Mutations in a nanobody designed against beta-hydroxyacyl-ACP dehydratase

The target is a beta-hydroxyacyl-ACP dehydratase from Flavobacteriales.

Target sequence: MTTSKKIPAVDLIPQKEPFVFVDHVFDFTDKMFKSTFEVPENHVFVEDGELLKAGFVEVVAQSLAAGLTFFNKDESPKIGFIGEVKGFKINGKAKVKDVLDVAVEVQNEVFNVLIISGKISIQGNLIAEGLLKLVIQDQ

Starting nanobody and initial reference, numbered sequentially: QVQLQESGGGLVQAGGSLRLSCAASGSISDIDAMTWYRQAPGKQREWVATMLGSGRKVYASSVEGRFTLSRDNAKNTVYLQMNSLKPEDTAVYYCNLYYEDDAYWGQGTQVTVSS

Backbone model:
């Protein structure tokens, strides 16, 4: 079932202010969802009015955590961590008040490792993309 | 490729101190950020503290005033000094480095705080 309702991410991630990098998640399918993040003026990863490059990676990571939590809310919570991110291509900048549109897609699953695609756009322009490996812990 | 190695964990009584190290295999002079996370058994990974490339340091409210970040660029190492430790600080501590377009994590070091 796909939902277009935007769901506040604060209820879906363990992180609290000031380390929050996702505002809402929405448009869920089996392997895809979207999120948004408006760059706040006084954010931990904002310097000189711009989001640091590290912020793009964290935006995708927290978007993934929020989306997976919502997608699996009727099951025991899955506990996972990002193993490595390499070659996260960043071709643009994000400034305070820019709204990041994030698309997250599960591309592959091998045993307890998910390969995740993250793409970030501002006003329809792709500014960052990359692959993340999520390792799911057995409980 | 940058490899990270955490060290300095161990068993300590409540109220004690530990100093964690995160040694990088390459230079840390031009990093975007270096971050410590921790993960207690059965819980999700929790943000602890971040040191930005500019030198600015930000801490989670649960550790502010007790934990202090520092760095030694000559040794390519970031430190987390943990004072006034509580049983609630028991976790595996992971360091993470953001450099250019990449993010790296270490294997973690166990911190156990007994009553």
């Amino acid at each position: 079932m796909t939902t277009s309702k935007k769901i506040p991410a604060v209820d879906l991630i363990p992180q609290k202010e000031p380390f929050v990098f996702v505002d809402h998640v929405f448009d869920f399918t089996d392997k895809m969802f979207k999120s948004t993040f408006e760059v706040p003026e006084n954010h931990v990863f904002v310097e000189d009015g711009e989001l640091l490059k590290a912020g793009f990676v964290e935006v995708v990571a927290q978007s993934l955590a929020a989306g997976l939590t919502f997608f699996n809310k009727d099951e025991s919570p899955k506990i996972g961590f990002i193993g490595e991110v390499k070659g996260f291509k960043i071709n643009g900048k994000a400034k305070v008040k820019d709204v990041l549109d994030v698309a997250v897609e599960v591309q592959n699953e091998v045993f307890n490792v998910l390969i995740i695609s993250g793409k970030i756009s501002i006003q329809g322009n792709l500014i960052a993309e990359g692959l993340l490996k999520l390792v799911i812990q057995d409980q | 490729q940058v490899q990270l190695q955490e060290s300095g964990g161990g068993l300590v009584q409540a109220g004690g101190s530990l100093r964690l190290s995160c040694a990088a295999s390459g230079s840390i002079s031009d990093i975007d950020a270096m971050t410590w996370y921790r993960q207690a058994p059965g819980k999700q990974r929790e943000w602890v503290a971040t040191m930005l490339g500019s030198g600015r340091k930000v801490y989670a409210s649960s550790v502010e005033g007790r934990f202090t970040l520092s760095r030694d660029n000559a040794k390519n190492t970031v430190y987390l000094q943990m004072n006034s430790l509580k049983p609630e600080d028991t976790a595996v501590y992971y360091c993470n480095l953001y450099y250019e377009d990449d993010a790296y994590w270490g294997q973690g070091t166990q911190v156990t705080v007994s009553s």

All structures and outcomes are computed, and none is measured by experiment.

(1) T50Y and R56G alter CDR2, where T50 rests on target F45 and R56 forms a salt bridge with target E47 and hydrogen bonds to the target backbone at V44 and V46. In simulations, this mutant is predicted to bind far less favorably than the reference. Y50 reaches target F19, V44 and F45, but G56 makes no lasting contact. The added aromatic packing may not repay the loss of arginine's polar bonds.

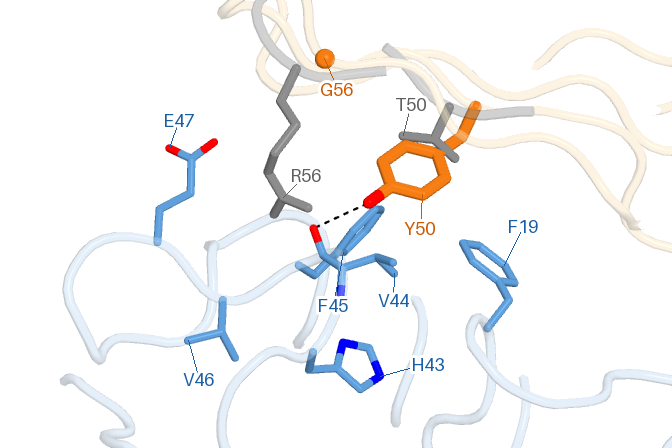
T50Y and R56G near target F19, V44, F45 and E47, with old side chains gray, new ones orange and target residues blue. Dashes in these pictures mark polar contacts in a single prediction; the description keeps to bonds found in a majority of the models.

(2) Y98Q and D101L alter CDR3. Y98 contacts target A54 and V57 and hydrogen-bonds to target E58, while D101 lies against target G87 and F88, pairing with the F88 backbone. The prediction is no real difference in affinity, and the reference stays. Q98 touches only target A54, and L101 trades the backbone bond for packing on target K53, F88 and I90. Gains and losses may cancel.

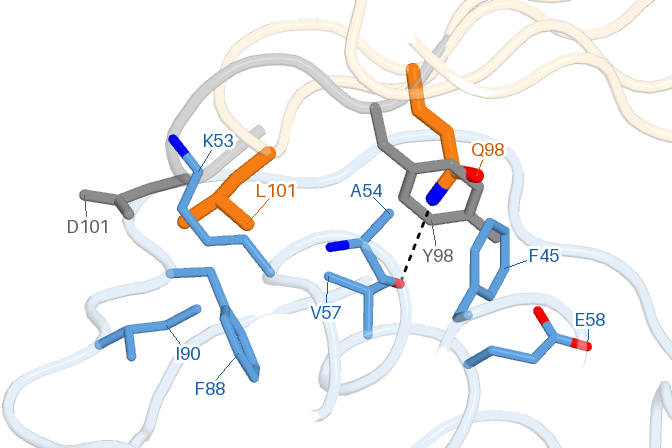
Y98Q and D101L with target K53, A54, V57, E58, F88 and I90.

(3) T50V and L52W in CDR2 accompany D102Q in CDR3. T50 touches target F45, binder L52 touches target F45, E47 and L52, and D102 contacts target K86 and hydrogen-bonds to the target G87 backbone. The mutations make predicted binding much weaker. No reliable bound structure emerges, so crowding by the large tryptophan is only one possible cause.

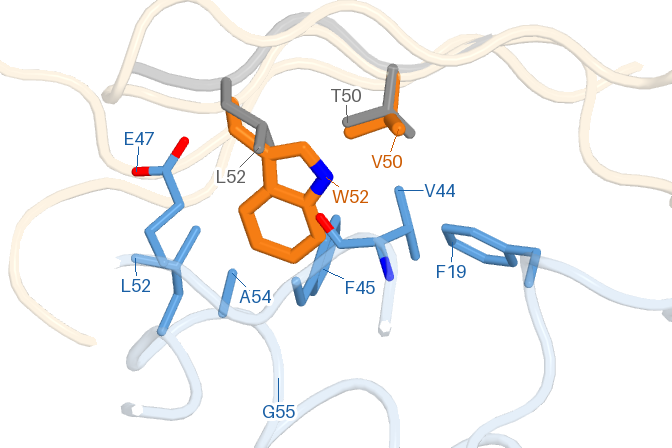
T50V and L52W placed on the reference structure, near target F45, E47 and L52.

(4) T50L, S54G and Y98L replace the threonine on target F45, the serine hydrogen-bonded to target E47 and the tyrosine beside target A54, V57 and E58. The modelled mutant binds far less favorably than the reference. Three hydroxyl groups disappear at once, but the mutant's position on the target is too uncertain to show which change matters.

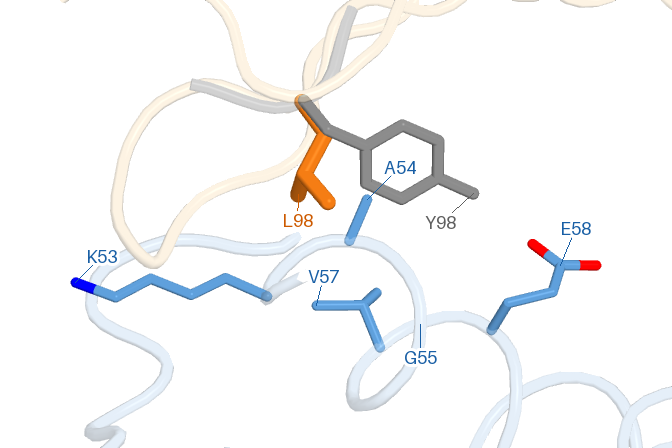
Y98L placed on the reference structure, near target A54, V57 and E58.

(5) D32G removes a CDR1 side chain that hydrogen-bonds to the target A54 backbone. S54E replaces the serine bonded to target E47, and Y98W enlarges the ring against target A54 and V57. The predicted result is a large loss in affinity. The complex cannot be modelled with confidence, although repulsion between the new glutamate and target E47 is a plausible contributor.

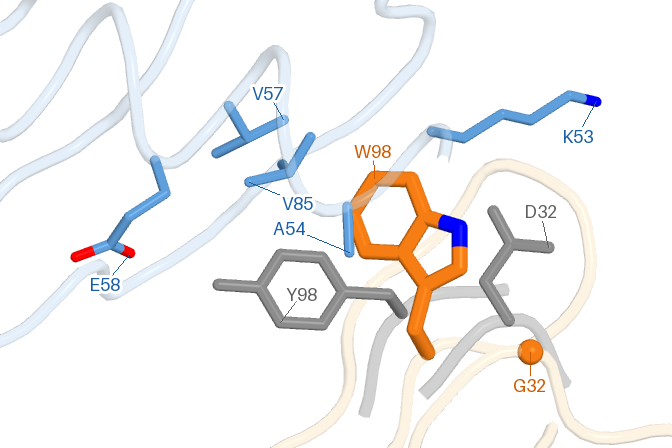
Y98W and D32G with target K53, A54, V57 and E58.

(6) D32E, A33V and M34L change three consecutive CDR1 residues. D32 bonds to the target A54 backbone, A33 touches target F45, and M34 has no stable contact. Together the mutations leave predicted binding about the same and are not retained. E32 packs against target L52 and K53 and bonds to the target backbone at K53 and A54. V33 adds target A54, while L34 stays out of contact. Lost hydrogen bonds from binder Y37 and D101 may offset these additions.

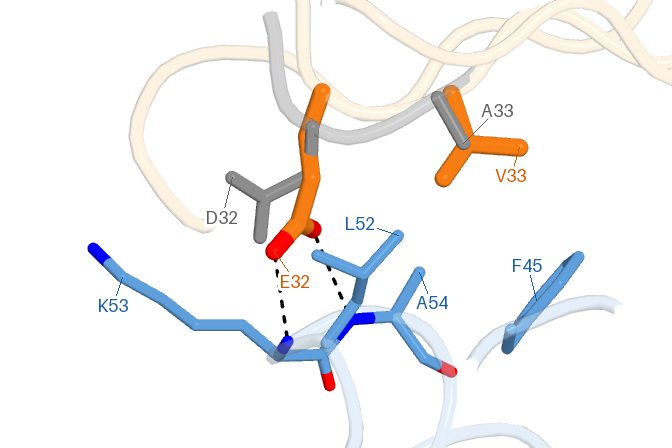
D32E and A33V with target F45, L52, K53 and A54.

(7) D32E is paired with V58Y, which replaces a CDR2 valine resting on target V44. In simulations, this mutant is predicted to bind more favorably and becomes the reference. E32 again packs on target L52 and K53 and bonds to the backbone of target K53 and A54, while Y58 and now binder W47 lie against target V44. Glutamate's reach probably suits these helix backbone amides, and tyrosine offers valine a broad face. Since D32E also occurs in the neutral mutant 6, it cannot take sole credit.

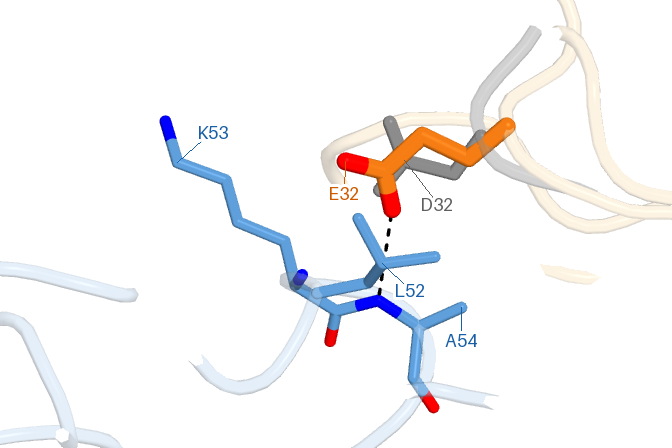
D32E with target L52, K53 and A54.

(8) S54G removes the CDR2 hydroxyl bonded to target E47, and E100D shortens a CDR3 glutamate that forms a salt bridge with target K53. Affinity is expected to change little, and the reference stays. G54 has no persistent contact, and D100 touches target K53 without the bridge. Both polar interactions appear dispensable, so S54G is unlikely to explain mutant 4 by itself.

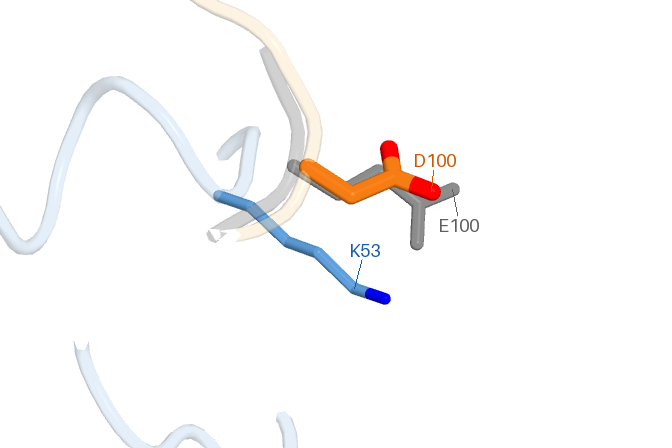
E100D with target K53.

(9) T35F replaces a CDR1 threonine that only grazes target F19 and F45. A103I replaces a CDR3 alanine whose backbone pairs with target V85. The pair makes predicted binding much weaker, and no dependable complex is obtained. Both substitutions add bulk, and either may hold the nanobody too far from the target.

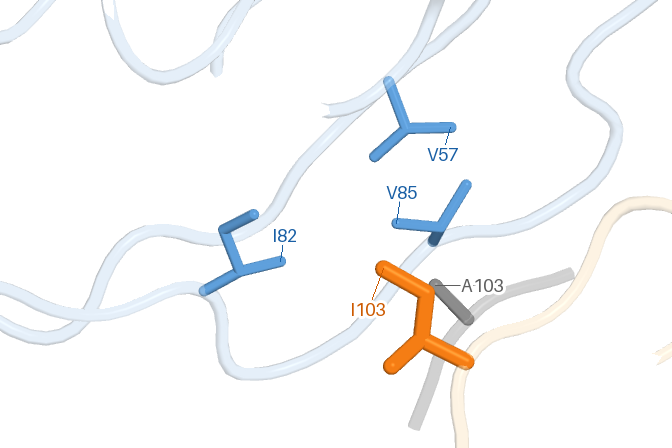
A103I with target V57, I82 and V85.

(10) E32N, T35E and Y98W replace the glutamate bonded to the target K53 and A54 backbone, the threonine near target F19 and F45, and the tyrosine contacting target F45, A54, V57 and E58. The modelled mutant binds far less favorably than the reference. Its placement is unresolved, but a new charge beside two phenylalanines could be costly. Y98W is shared with mutant 5, which hints that tryptophan is too large here.

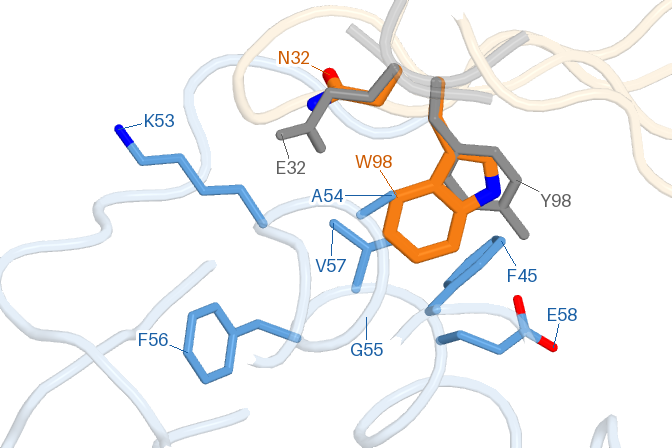
Y98W and E32N placed on the reference structure, near target F45, K53, A54, V57 and E58.

(11) L52K replaces the CDR2 leucine lying on target F45, E47 and L52, and Y58V restores the starting valine against target V44. The prediction is a loss in affinity. K52 forms a salt bridge with target E47, bonds to the backbone of target V44 and V46 and packs on target V44, which V58 also touches. The new polar bonds apparently do not make up for losing the leucine's packing, the tyrosine ring or both.

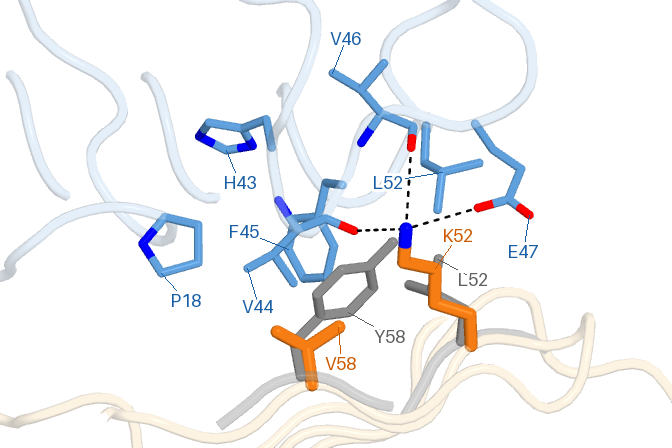
L52K and Y58V with target V44, F45, V46, E47 and L52.

(12) Y98F, D101N and D102S all lie in CDR3. Y98 packs on target F45, A54 and V57 and bonds to target E58. D101 pairs with the backbone of target G87 and F88, and D102 bonds to that of target G87. The three mutations make predicted binding stronger and enter the reference. F98 packs on target K53, A54 and V57 without the E58 bond, so the hydroxyl seems unnecessary. N101 keeps the pairing and adds a bond to the target F88 backbone, while S102 keeps the G87 bond. Neutral polar groups may suit this strand edge because they shed water more easily than aspartate, though no mutation is isolated.

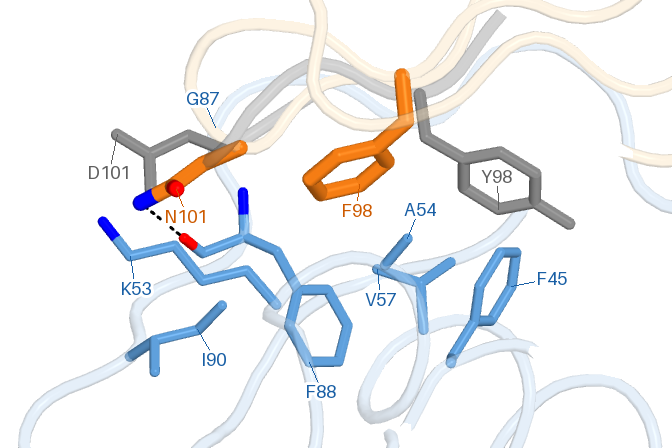
Y98F and D101N with target K53, A54, V57, G87 and F88.

(13) I31F and A33V alter CDR1, where I31 has no stable target contact and A33 touches target F45. In simulations, this mutant is predicted to bind more favorably and becomes the reference. V33 spans target F45 and A54, plausibly filling a small hydrophobic gap, although it is also present in the neutral mutant 6. F31 makes no lasting contact, so any contribution from it is unexplained.

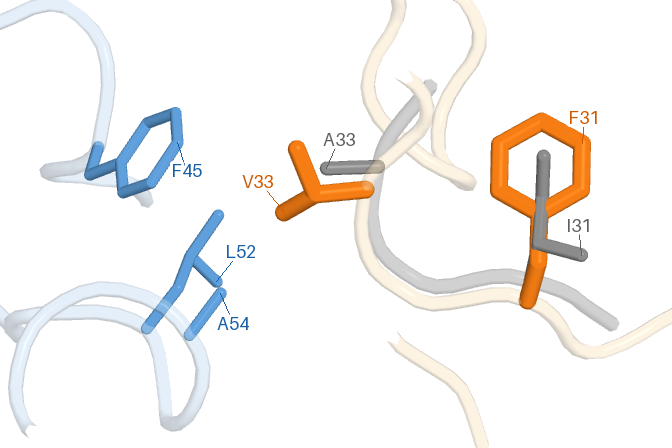
A33V and I31F with target F45, L52 and A54.

(14) T50D puts a charge where threonine packs on target V44 and F45, and N101L replaces the asparagine bonded to the backbone of target G87 and F88. A large loss in affinity is expected. D50 only brushes target F19, V44 and F45, and L101 contacts target K53 without the backbone bonds. Leucine at 101 is tolerated in mutant 2, so an acid facing a hydrophobic patch is the likelier cause, though the lost bonds may contribute.

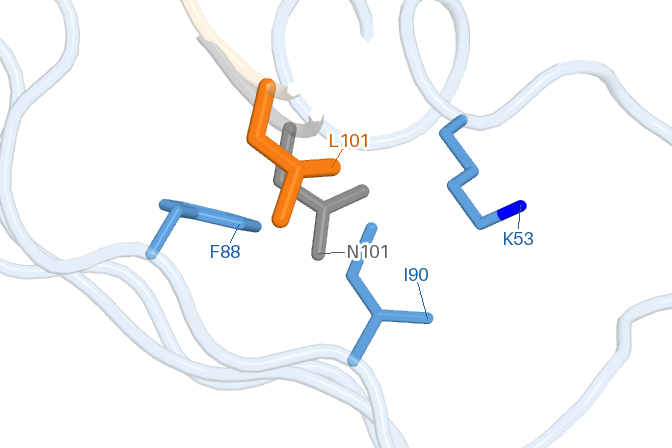
N101L with target K53, F88 and I90.

(15) Y58L replaces the CDR2 ring on target V44, and Y104F removes the hydroxyl from a CDR3 tyrosine lying against target K86. The mutations make predicted binding weaker. L58 still touches target V44, but binder T50 no longer does, and F104 leaves target K86 and only skims target E84. Together with mutants 7 and 11, this suggests a preference for tyrosine at 58, although the change at 104 may share the cost.

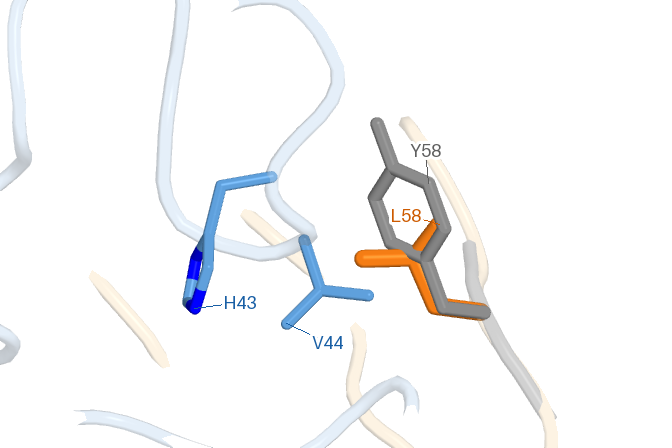
Y58L with target H43 and V44.

(16) T50Q lengthens the residue on target V44 and F45, and Y104D replaces the ring against target K86. The modelled mutant binds far less favorably than the reference. Q50 bonds to the target V44 backbone and still touches target F45, but D104 has no stable contact, and binder N101 loses its pairing with target G87. A poor fit at 50, the missing ring or both may be responsible.

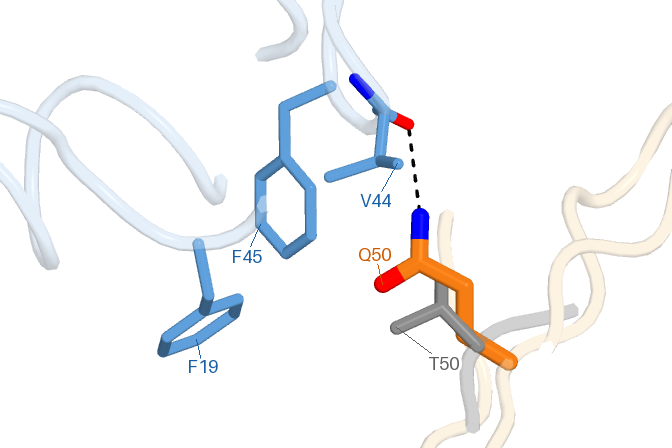
T50Q with target F19, V44 and F45.

Mutant 13 is the best design overall, carrying I31F, D32E, A33V, V58Y, Y98F, D101N and D102S. It has a confidently modelled interface and is predicted to bind far more favorably than the starting nanobody.

Final sequence: QVQLQESGGGLVQAGGSLRLSCAASGSISDFEVMTWYRQAPGKQREWVATMLGSGRKYYASSVEGRFTLSRDNAKNTVYLQMNSLKPEDTAVYYCNLFYENSAYWGQGTQVTVSS

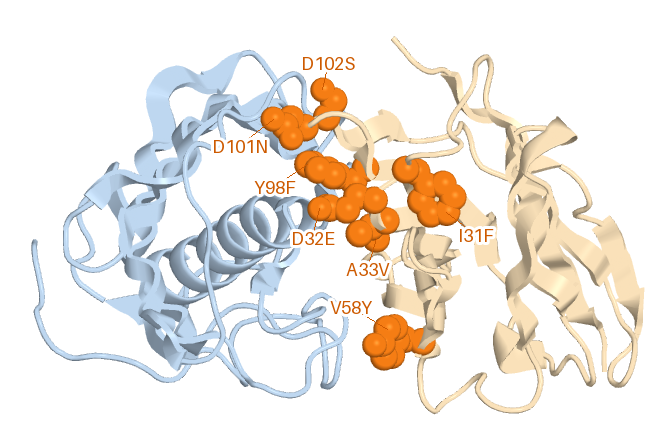
The final complex, with the target pale blue, the binder pale orange and side chains that differ from the start as orange spheres.

The predictions favor close nonpolar packing combined with hydrogen bonds to the target backbone. The target patch of F19, V44 and F45 is covered by binder V33, Y37, W47, T50 and Y58, with R56 pairing with target E47 alongside. At the target helix bearing K53, A54 and V57, the models favor glutamate at binder position 32 and phenylalanine at 98. Along target residues 82 to 88, they favor neutral polar residues at binder positions 101 and 102, alanine at 103, tyrosine at 104 and the unchanged W105.

The predictions disfavor replacing T50, since every such mutant fares far worse. They also argue against bulk or charge at binder positions 35 and 52, a larger residue at 103, tryptophan at 98 and aliphatic residues at 58. All mutations are tested in combination, so these preferences for individual positions remain inferences.